Biochemist: The starting design is a 94-residue minibinder: SEDFAIEAIKVMIKIVKDYFEELKEMAKGGKGDKDTIRDYLRFLERLLERVIDFMEKLAAEGKDSEEIEKLIEEAEDLLKAVRKVLKKLEKEDN
Its target is a PASTA domain-containing protein from Pseudonocardiaceae: MTDDSLTCPAPPPTVRVPELIGVPAAEAHDRALDAGLLAVPENAFHTGAGRAHIARQDPEPGTPASQGSIVRIWIGTDSGAPA

This is the structural model for those sequences.
Amino acid sequence: MTDDSLTCPAPPPTVRVPELIGVPAAEAHDRALDAGLLAVPENAFHTGAGRAHIARQDPEPGTPASQGSIVRIWIGTDSGAPA
Amino acid sequence: SEDFAIEAIKVMIKIVKDYFEELKEMAKGGKGDKDTIRDYLRFLERLLERVIDFMEKLAAEGKDSEEIEKLIEEAEDLLKAVRKVLKKLEKEDN
Repeated sequence: MTDDSLTCPAPPPTVRVPELIGVPAAEAHDRALDAGLLAVPENAFHTGAGRAHIARQDPEPGTPASQGSIVRIWIGTDSGAPA
Repeated sequence: SEDFAIEAIKVMIKIVKDYFEELKEMAKGGKGDKDTIRDYLRFLERLLERVIDFMEKLAAEGKDSEEIEKLIEEAEDLLKAVRKVLKKLEKEDN
């Protein structure tokens, strides 16, 4: 029981990256923020007013991350299946 | 660490600001559907509110909150600007 509030802030907690794939962008941002992360669109030109769904994310769901980290999202046009 | 969070917040604010500037130009030029522009502005409004709340929680947890407080002010100014455009669109719709 040491009083360390006078020295340095505690390190940020580790959180799990939430599942964002298949979720509308507006909800994806909410889910990331609720988990303590920021969802950053890599292809921001196709947000569809927050209605377009997430086709890809990085890191994958369940991956440990520090609170305040980013999760990259790609907002899809639903044709992302590999050939 | 807290440096990653500050950089991530800066990236997010930049993205929102760029989207907002694009929407303002579309609205000013009469391009695009007004209902669609309003929906997107409401999306940005809610996102900014959530990001500000996130930043306020980070500031409360850290001793060095001065940089985060500046980012909060920047995001609040942007939120005010978004709300002004939304009010204009509401008046035109009504």
How does it sit?

Structural biologist: Binder helix 1 rests on target Leu38, Val40, Gly68 and Ile70. On helix 2, Phe43 and Phe54 pack against the target's helix and nearby loops, while Arg46 and Arg50 pair with its aspartates. All structures and outcomes here are computed rather than measured, so real binding may differ.

Biochemist: Binder Tyr40 touches target Thr47 and Ala49; binder Lys63 has no steady partner. Would you keep the Y40S, K63Y variant or drop it?

Structural biologist: Keep it; predicted binding improves. It becomes the reference, the best design so far and the base for further swaps. Ser40 retains target Ala49, and Tyr63, in a loop, grazes target Pro12 and Gln67. Neither swap can take sole credit.

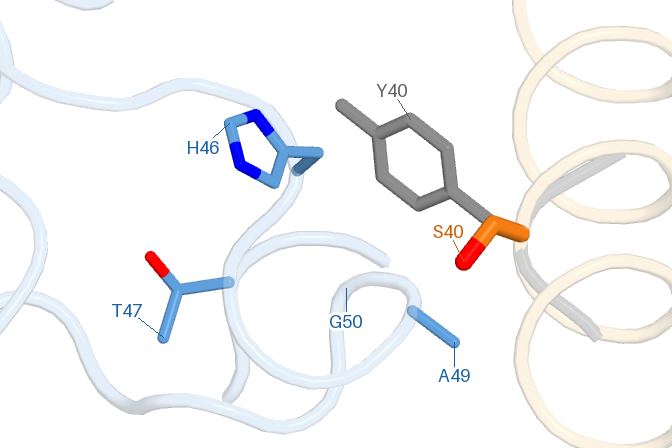
Y40S beside target Thr47 and Ala49, with the old side chain gray, the new one orange and target residues blue. In every panel, a dashed line is a polar contact in that particular model; the text goes by what most predictions agree on, which may be fewer bonds.

Biochemist: Binder Phe54 covers target Leu33, Gly36, Leu38 and Gly68. After F54L, how well does this binder bind?

Structural biologist: Far less well, the predictions say. Leu54 only brushes target Leu38, suggesting that this nonpolar patch needs the ring's breadth.

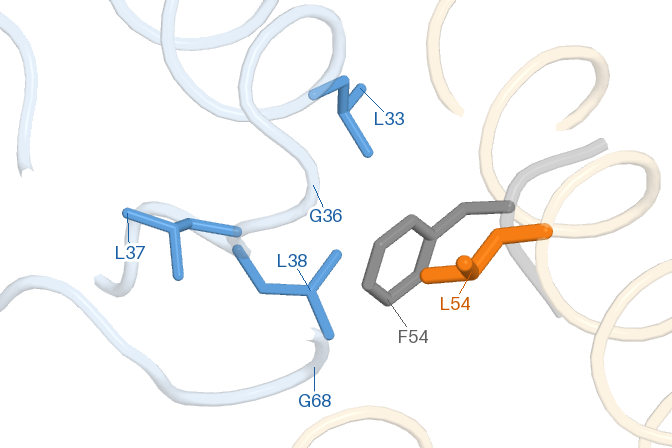
F54L beside target Leu33, Gly36, Leu38 and Gly68.

Biochemist: Binder Ala8, in helix 1, meets target Ile70. Is A8S expected to enhance or reduce affinity?

Structural biologist: It is expected to enhance it, and joins the reference. Ser8 keeps that contact and hydrogen-bonds to the backbone of target Gly68, the likely benefit. Binder Val11 also reaches target Ile70, while binder Met12 leaves target Val40.

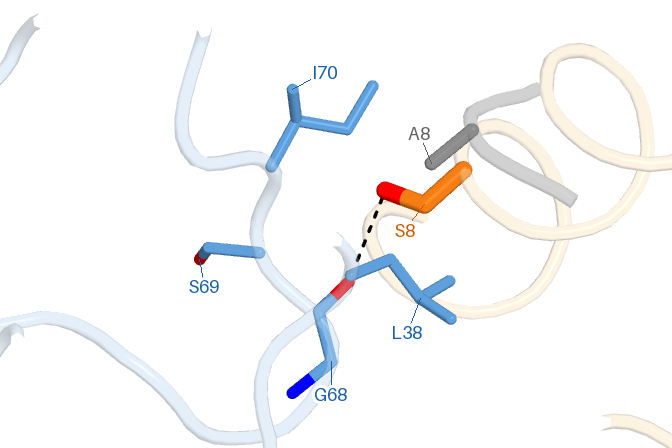
A8S beside target Gly68 and Ile70.

Biochemist: Binder Tyr19, also in helix 1, lies against target Phe45 and His46, hydrogen-bonding to the Phe45 backbone. Quick check on Y19F: gain, loss or wash?

Structural biologist: A predicted wash, so the reference keeps tyrosine. Phe19 preserves the packing without the hydrogen bond, so the hydroxyl apparently adds little.

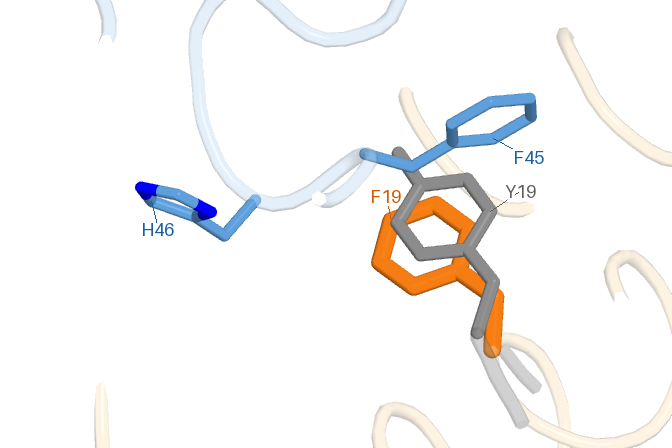
Y19F beside target Phe45 and His46.

Biochemist: Early in helix 1, Glu2 has no lasting contact and Ala5 touches target Gly68. Do E2Q and A5M make a weaker binder?

Structural biologist: Not weaker; predicted to be stronger, in fact, and both carry forward. Met5 adds target Pro12, and binder Phe4 settles onto target Pro12, Ser66 and Gly68. Gln2 stays unengaged, so broader packing is a plausible cause, though the swaps aren't separated.

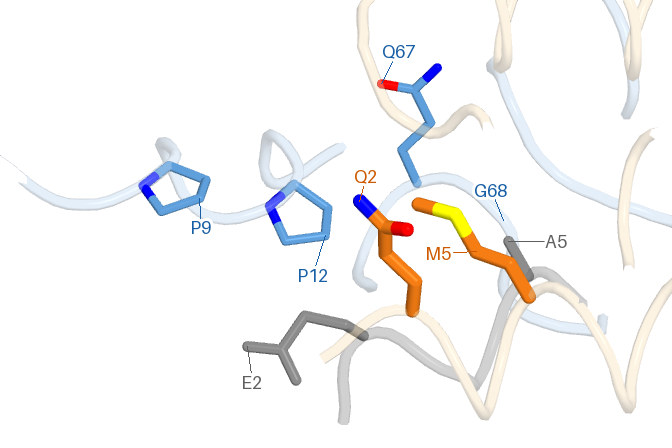
A5M and E2Q, with target Pro12 and Gly68.

Biochemist: Binder Ile9 grazes target Leu38, binder Ile15 and Tyr19 meet target Pro41 and Phe45 respectively, and binder Glu56 lacks a partner. Would I9F, I15F, Y19T and E56R be a step backward?

Structural biologist: No, a predicted step forward, giving a new reference. Phe9 rests on target Leu38, Phe15 spans target Pro41, Phe45 and His46, and Thr19 shares the latter two. Arg56 remains free. Binder Leu23 and Met26 gain target Thr47, and binder Thr36 gains target Gly48, though some other contacts go. Fuller coverage of that loop may explain the combined gain.

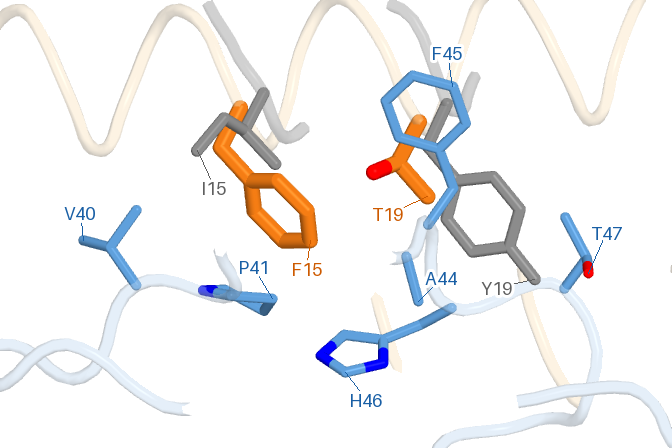
I15F and Y19T beside target Pro41, Phe45 and His46.

Biochemist: Binder Ser8 bonds to target Gly68, binder Asp18 and Leu47 touch target Phe45 and His29 respectively, and binder Arg50 forms salt bridges with target Asp30 and Asp34. Keep or drop S8D, D18T, L47Y and R50F together?

Structural biologist: Drop them; predicted binding suffers badly. No reliable arrangement of the complex emerges, so the new contacts are unknown. Losing the salt bridges and putting a charge in serine's snug site are both suspects.

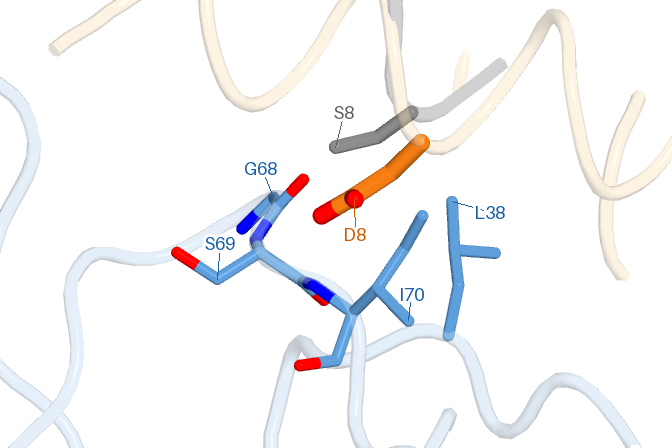
S8D laid onto the earlier design's pose, near target Gly68 and Ile70.

Biochemist: Binder Thr36, in helix 2, sits on target Gly48. How well does the T36D variant bind?

Structural biologist: Less well than the reference, by prediction. Asp36 gains a salt bridge with target Arg51, but binder Phe15 and Thr19 leave target His46, and binder Ser40 loses its bond to target Thr47. The charge pair seemingly cannot repay the disturbed loop contacts.

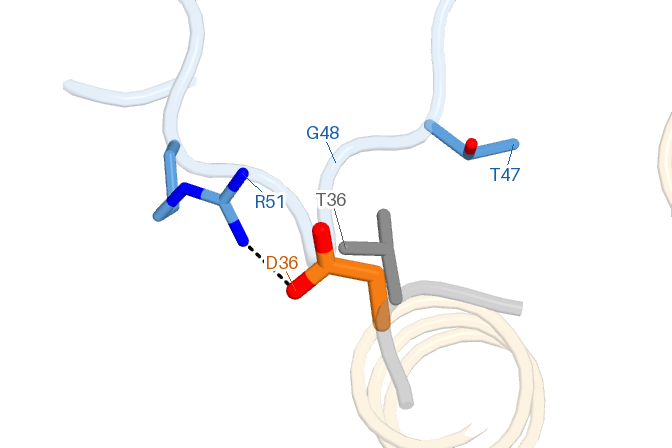
T36D beside target Gly48 and Arg51.

Biochemist: Binder Phe43 contacts target Ala26, His46, Ala49 and Gly50, and binder Phe54 covers its nonpolar patch. Should F43Y with F54T enhance or reduce affinity?

Structural biologist: A large reduction is expected. Tyr43 repacks and hydrogen-bonds to target His29, while Thr54 retains only target Leu33. Given F54L, losing that ring could suffice, leaving the tyrosine's own effect unclear.

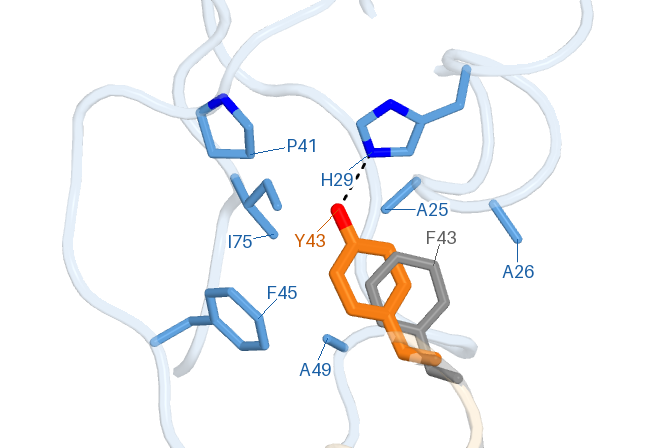
F43Y near target Ala25, His29 and Phe45, with the old binder laid onto the new pose.

Biochemist: Binder Arg46 now only skims target Asp30. R46V: gain, loss or wash?

Structural biologist: A computed loss. Val46 has no stable contact, and binder Asp18 and Met26 slip off the target's loop. The contacts don't explain this well; arginine may offer longer-range attraction, and valine suits helices poorly.

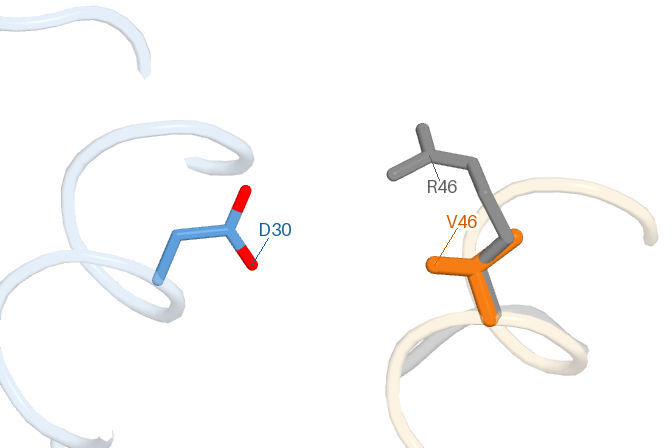
R46V near target Asp30.

Biochemist: Binder Val11 touches target Val40 and Ile70, and binder Val51 brushes target Leu38. Binder Thr36 and Arg50 hold target Gly48 and the aspartates, respectively. I wonder whether V11A, T36D, R50D and V51A weaken binding.

Structural biologist: Yes, predicted binding is much weaker, and the binder shifts. Ala11 barely reaches target Val40, Ala51 loses contact, and Asp36 again pairs with target Arg51. Asp50 bonds to target His29 but sits near target Asp30. Like-charge repulsion and thinner packing probably both contribute.

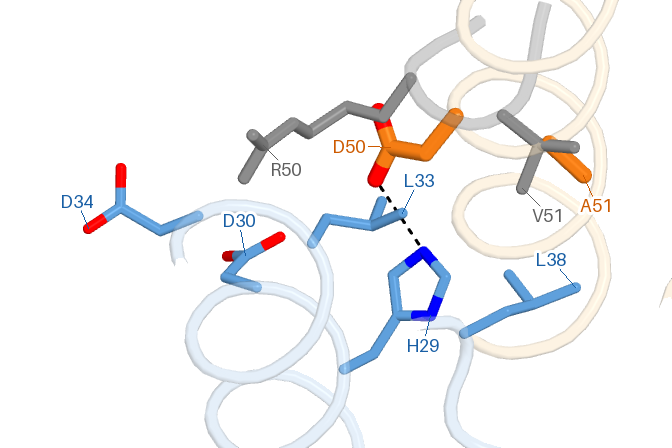
R50D and V51A near target His29, Asp30, Asp34 and Leu38.

Biochemist: Binder Thr19 lies against target Phe45 and His46, and binder Phe54 against the patch around target Leu38. Would T19N with F54L be a step backward?

Structural biologist: Yes, modelled binding worsens sharply. Asn19 trades packing for a bond to the backbone of target His46, Leu54 keeps only target Gly36, and binder Phe4 lifts away. This echoes F54L alone, so asparagine may not be to blame.

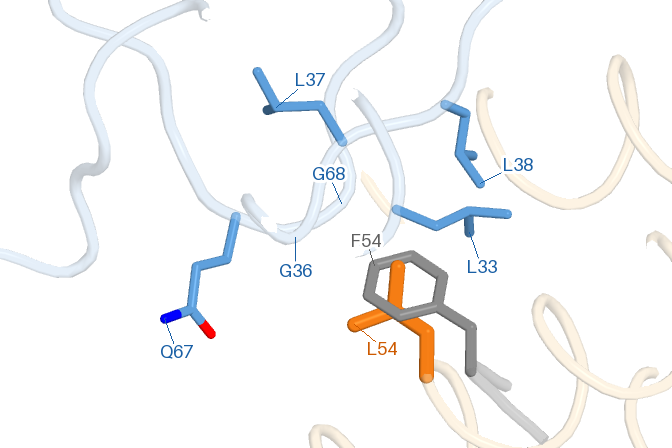
F54L with target Leu33, Gly36 and Leu38.

Biochemist: Binder Phe15 and Phe43 both contact the loop around target His46, while binder Lys57 and Glu61 graze target Gln67. Would you keep F15A, F43L, K57L and E61D?

Structural biologist: Drop them; computed binding suffers. Ala15 skims target Val40, Leu43 retains only target Ala26, Leu57 is unengaged, and Asp61 brushes target Pro9. The missing rings are the likeliest cause, though neither is isolated.

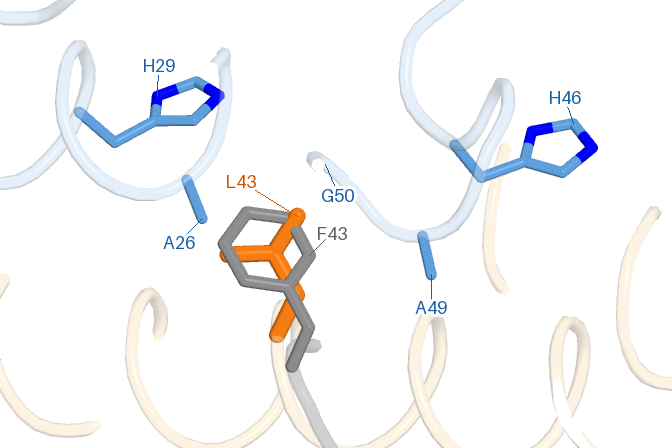
F43L beside target Ala26, His46 and Ala49.

Biochemist: In helix 2, Asp39 forms a salt bridge with target Arg51, and Glu61 just reaches target Gln67. How is binding after D39R and E61Y?

Structural biologist: It is predicted to be much poorer. Tyr61 finds target Pro13, but Arg39 only grazes target Ala49, and helix 1 loses some packing on target Phe45 and His46. Reversing the charge facing an arginine is a plausible culprit.

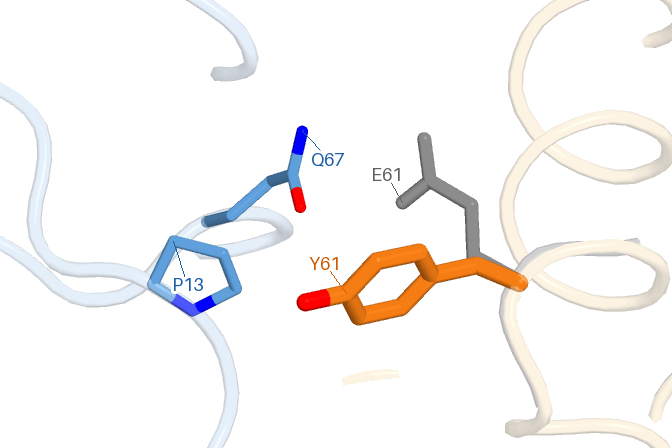
E61Y beside target Pro13 and Gln67.

Biochemist: Binder Met12, in helix 1, leans on target Leu38. Is M12K affinity-enhancing or affinity-reducing?

Structural biologist: Expected to be reducing. Lys12 keeps that contact and hydrogen-bonds to target His29 and the backbone of target Ala39, but binder Phe15 and Asp18 leave target Phe45. Burying a charge may cost more than those bonds return.

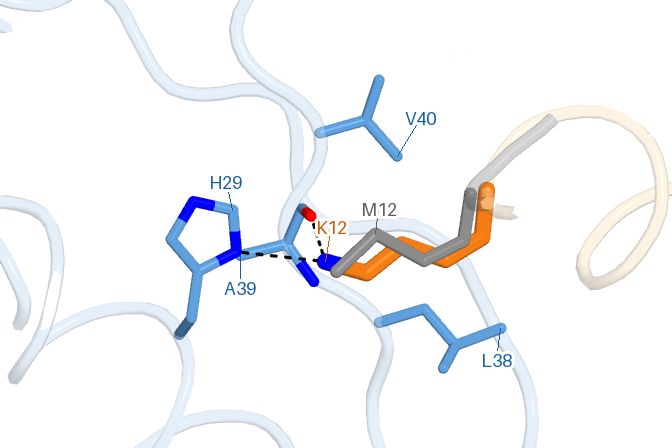
M12K beside target His29, Leu38 and Ala39.

Biochemist: Binder Phe9 touches target Leu38. Binder Tyr63 now rests on target Pro12 and bonds to the backbone of target Ala10 and Pro11. F9L with Y63N: gain, loss or wash?

Structural biologist: A predicted loss. Leu9 still meets target Leu38, but Asn63 disengages, and binder Phe4 leaves target Pro12 and Gly68. Asparagine is probably too short to replace tyrosine, though F9L may contribute.

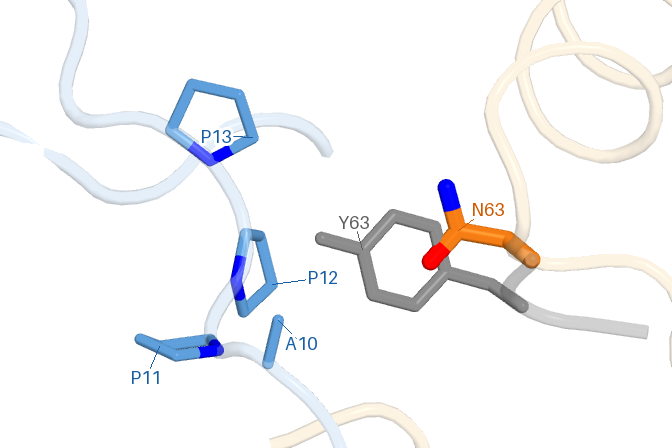
Y63N near target Ala10, Pro11 and Pro12.

Biochemist: Binder Thr19 contacts target Phe45 and His46, and binder Ser40 bonds to the backbone of target Thr47 and Ala49. Can you tell me whether T19S with S40K weakens binding?

Structural biologist: Yes, it is modelled as weaker. Ser19 bonds to the backbone of target Phe45, while Lys40 exchanges its predecessor's hydrogen bonds for packing on target His46 and Ala49. Binder Leu23 and Met26 leave target Thr47, so the pair probably fits this loop less closely.

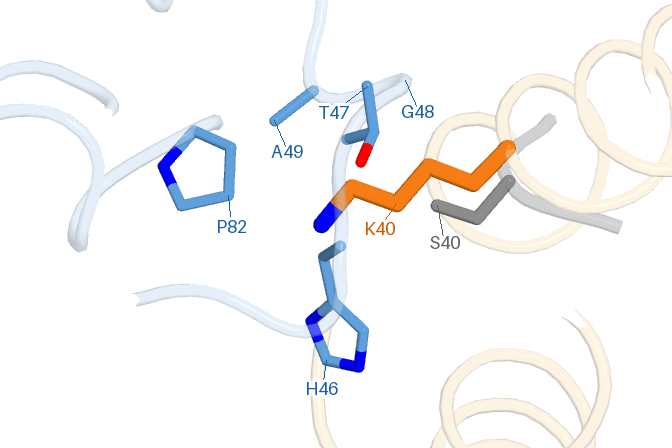
S40K beside target His46, Thr47 and Ala49.

Biochemist: Which design comes out best overall?

Structural biologist: The reference carrying E2Q, A5M, A8S, I9F, I15F, Y19T, Y40S, E56R and K63Y. It is predicted to bind far better than the start, with a confidently modelled interface: SQDFMIESFKVMIKFVKDTFEELKEMAKGGKGDKDTIRDSLRFLERLLERVIDFMRKLAAEGYDSEEIEKLIEEAEDLLKAVRKVLKKLEKEDN

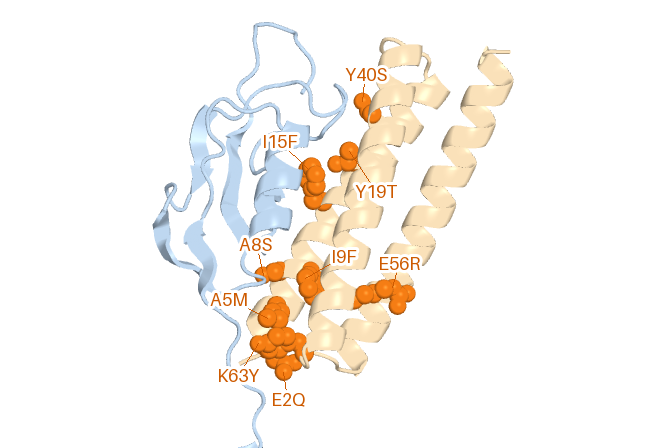
The final complex, with the target pale blue, the binder pale orange and side chains that differ from the start as orange spheres.

Biochemist: What does this target want from a binder?

Structural biologist: The predictions favor broad nonpolar packing, most clearly binder Phe54 against target Leu33, Gly36, Leu38 and Gly68. Combined swaps also support binder Phe15 and Phe43 around target His46, and binder Met5 and Tyr63 at target Pro12. Small hydroxyl side chains suit the target's loop backbones, as with binder Ser8 and, less certainly, Ser40.

Charges are best matched: binder Arg46 and Arg50 toward the target's aspartates, and binder Asp39 toward target Arg51. The predictions argue against shrinking the binder's interface rings, reversing those charges, or putting lysine at position 12 or aspartate at 36, where new polar bonds come with lost packing elsewhere.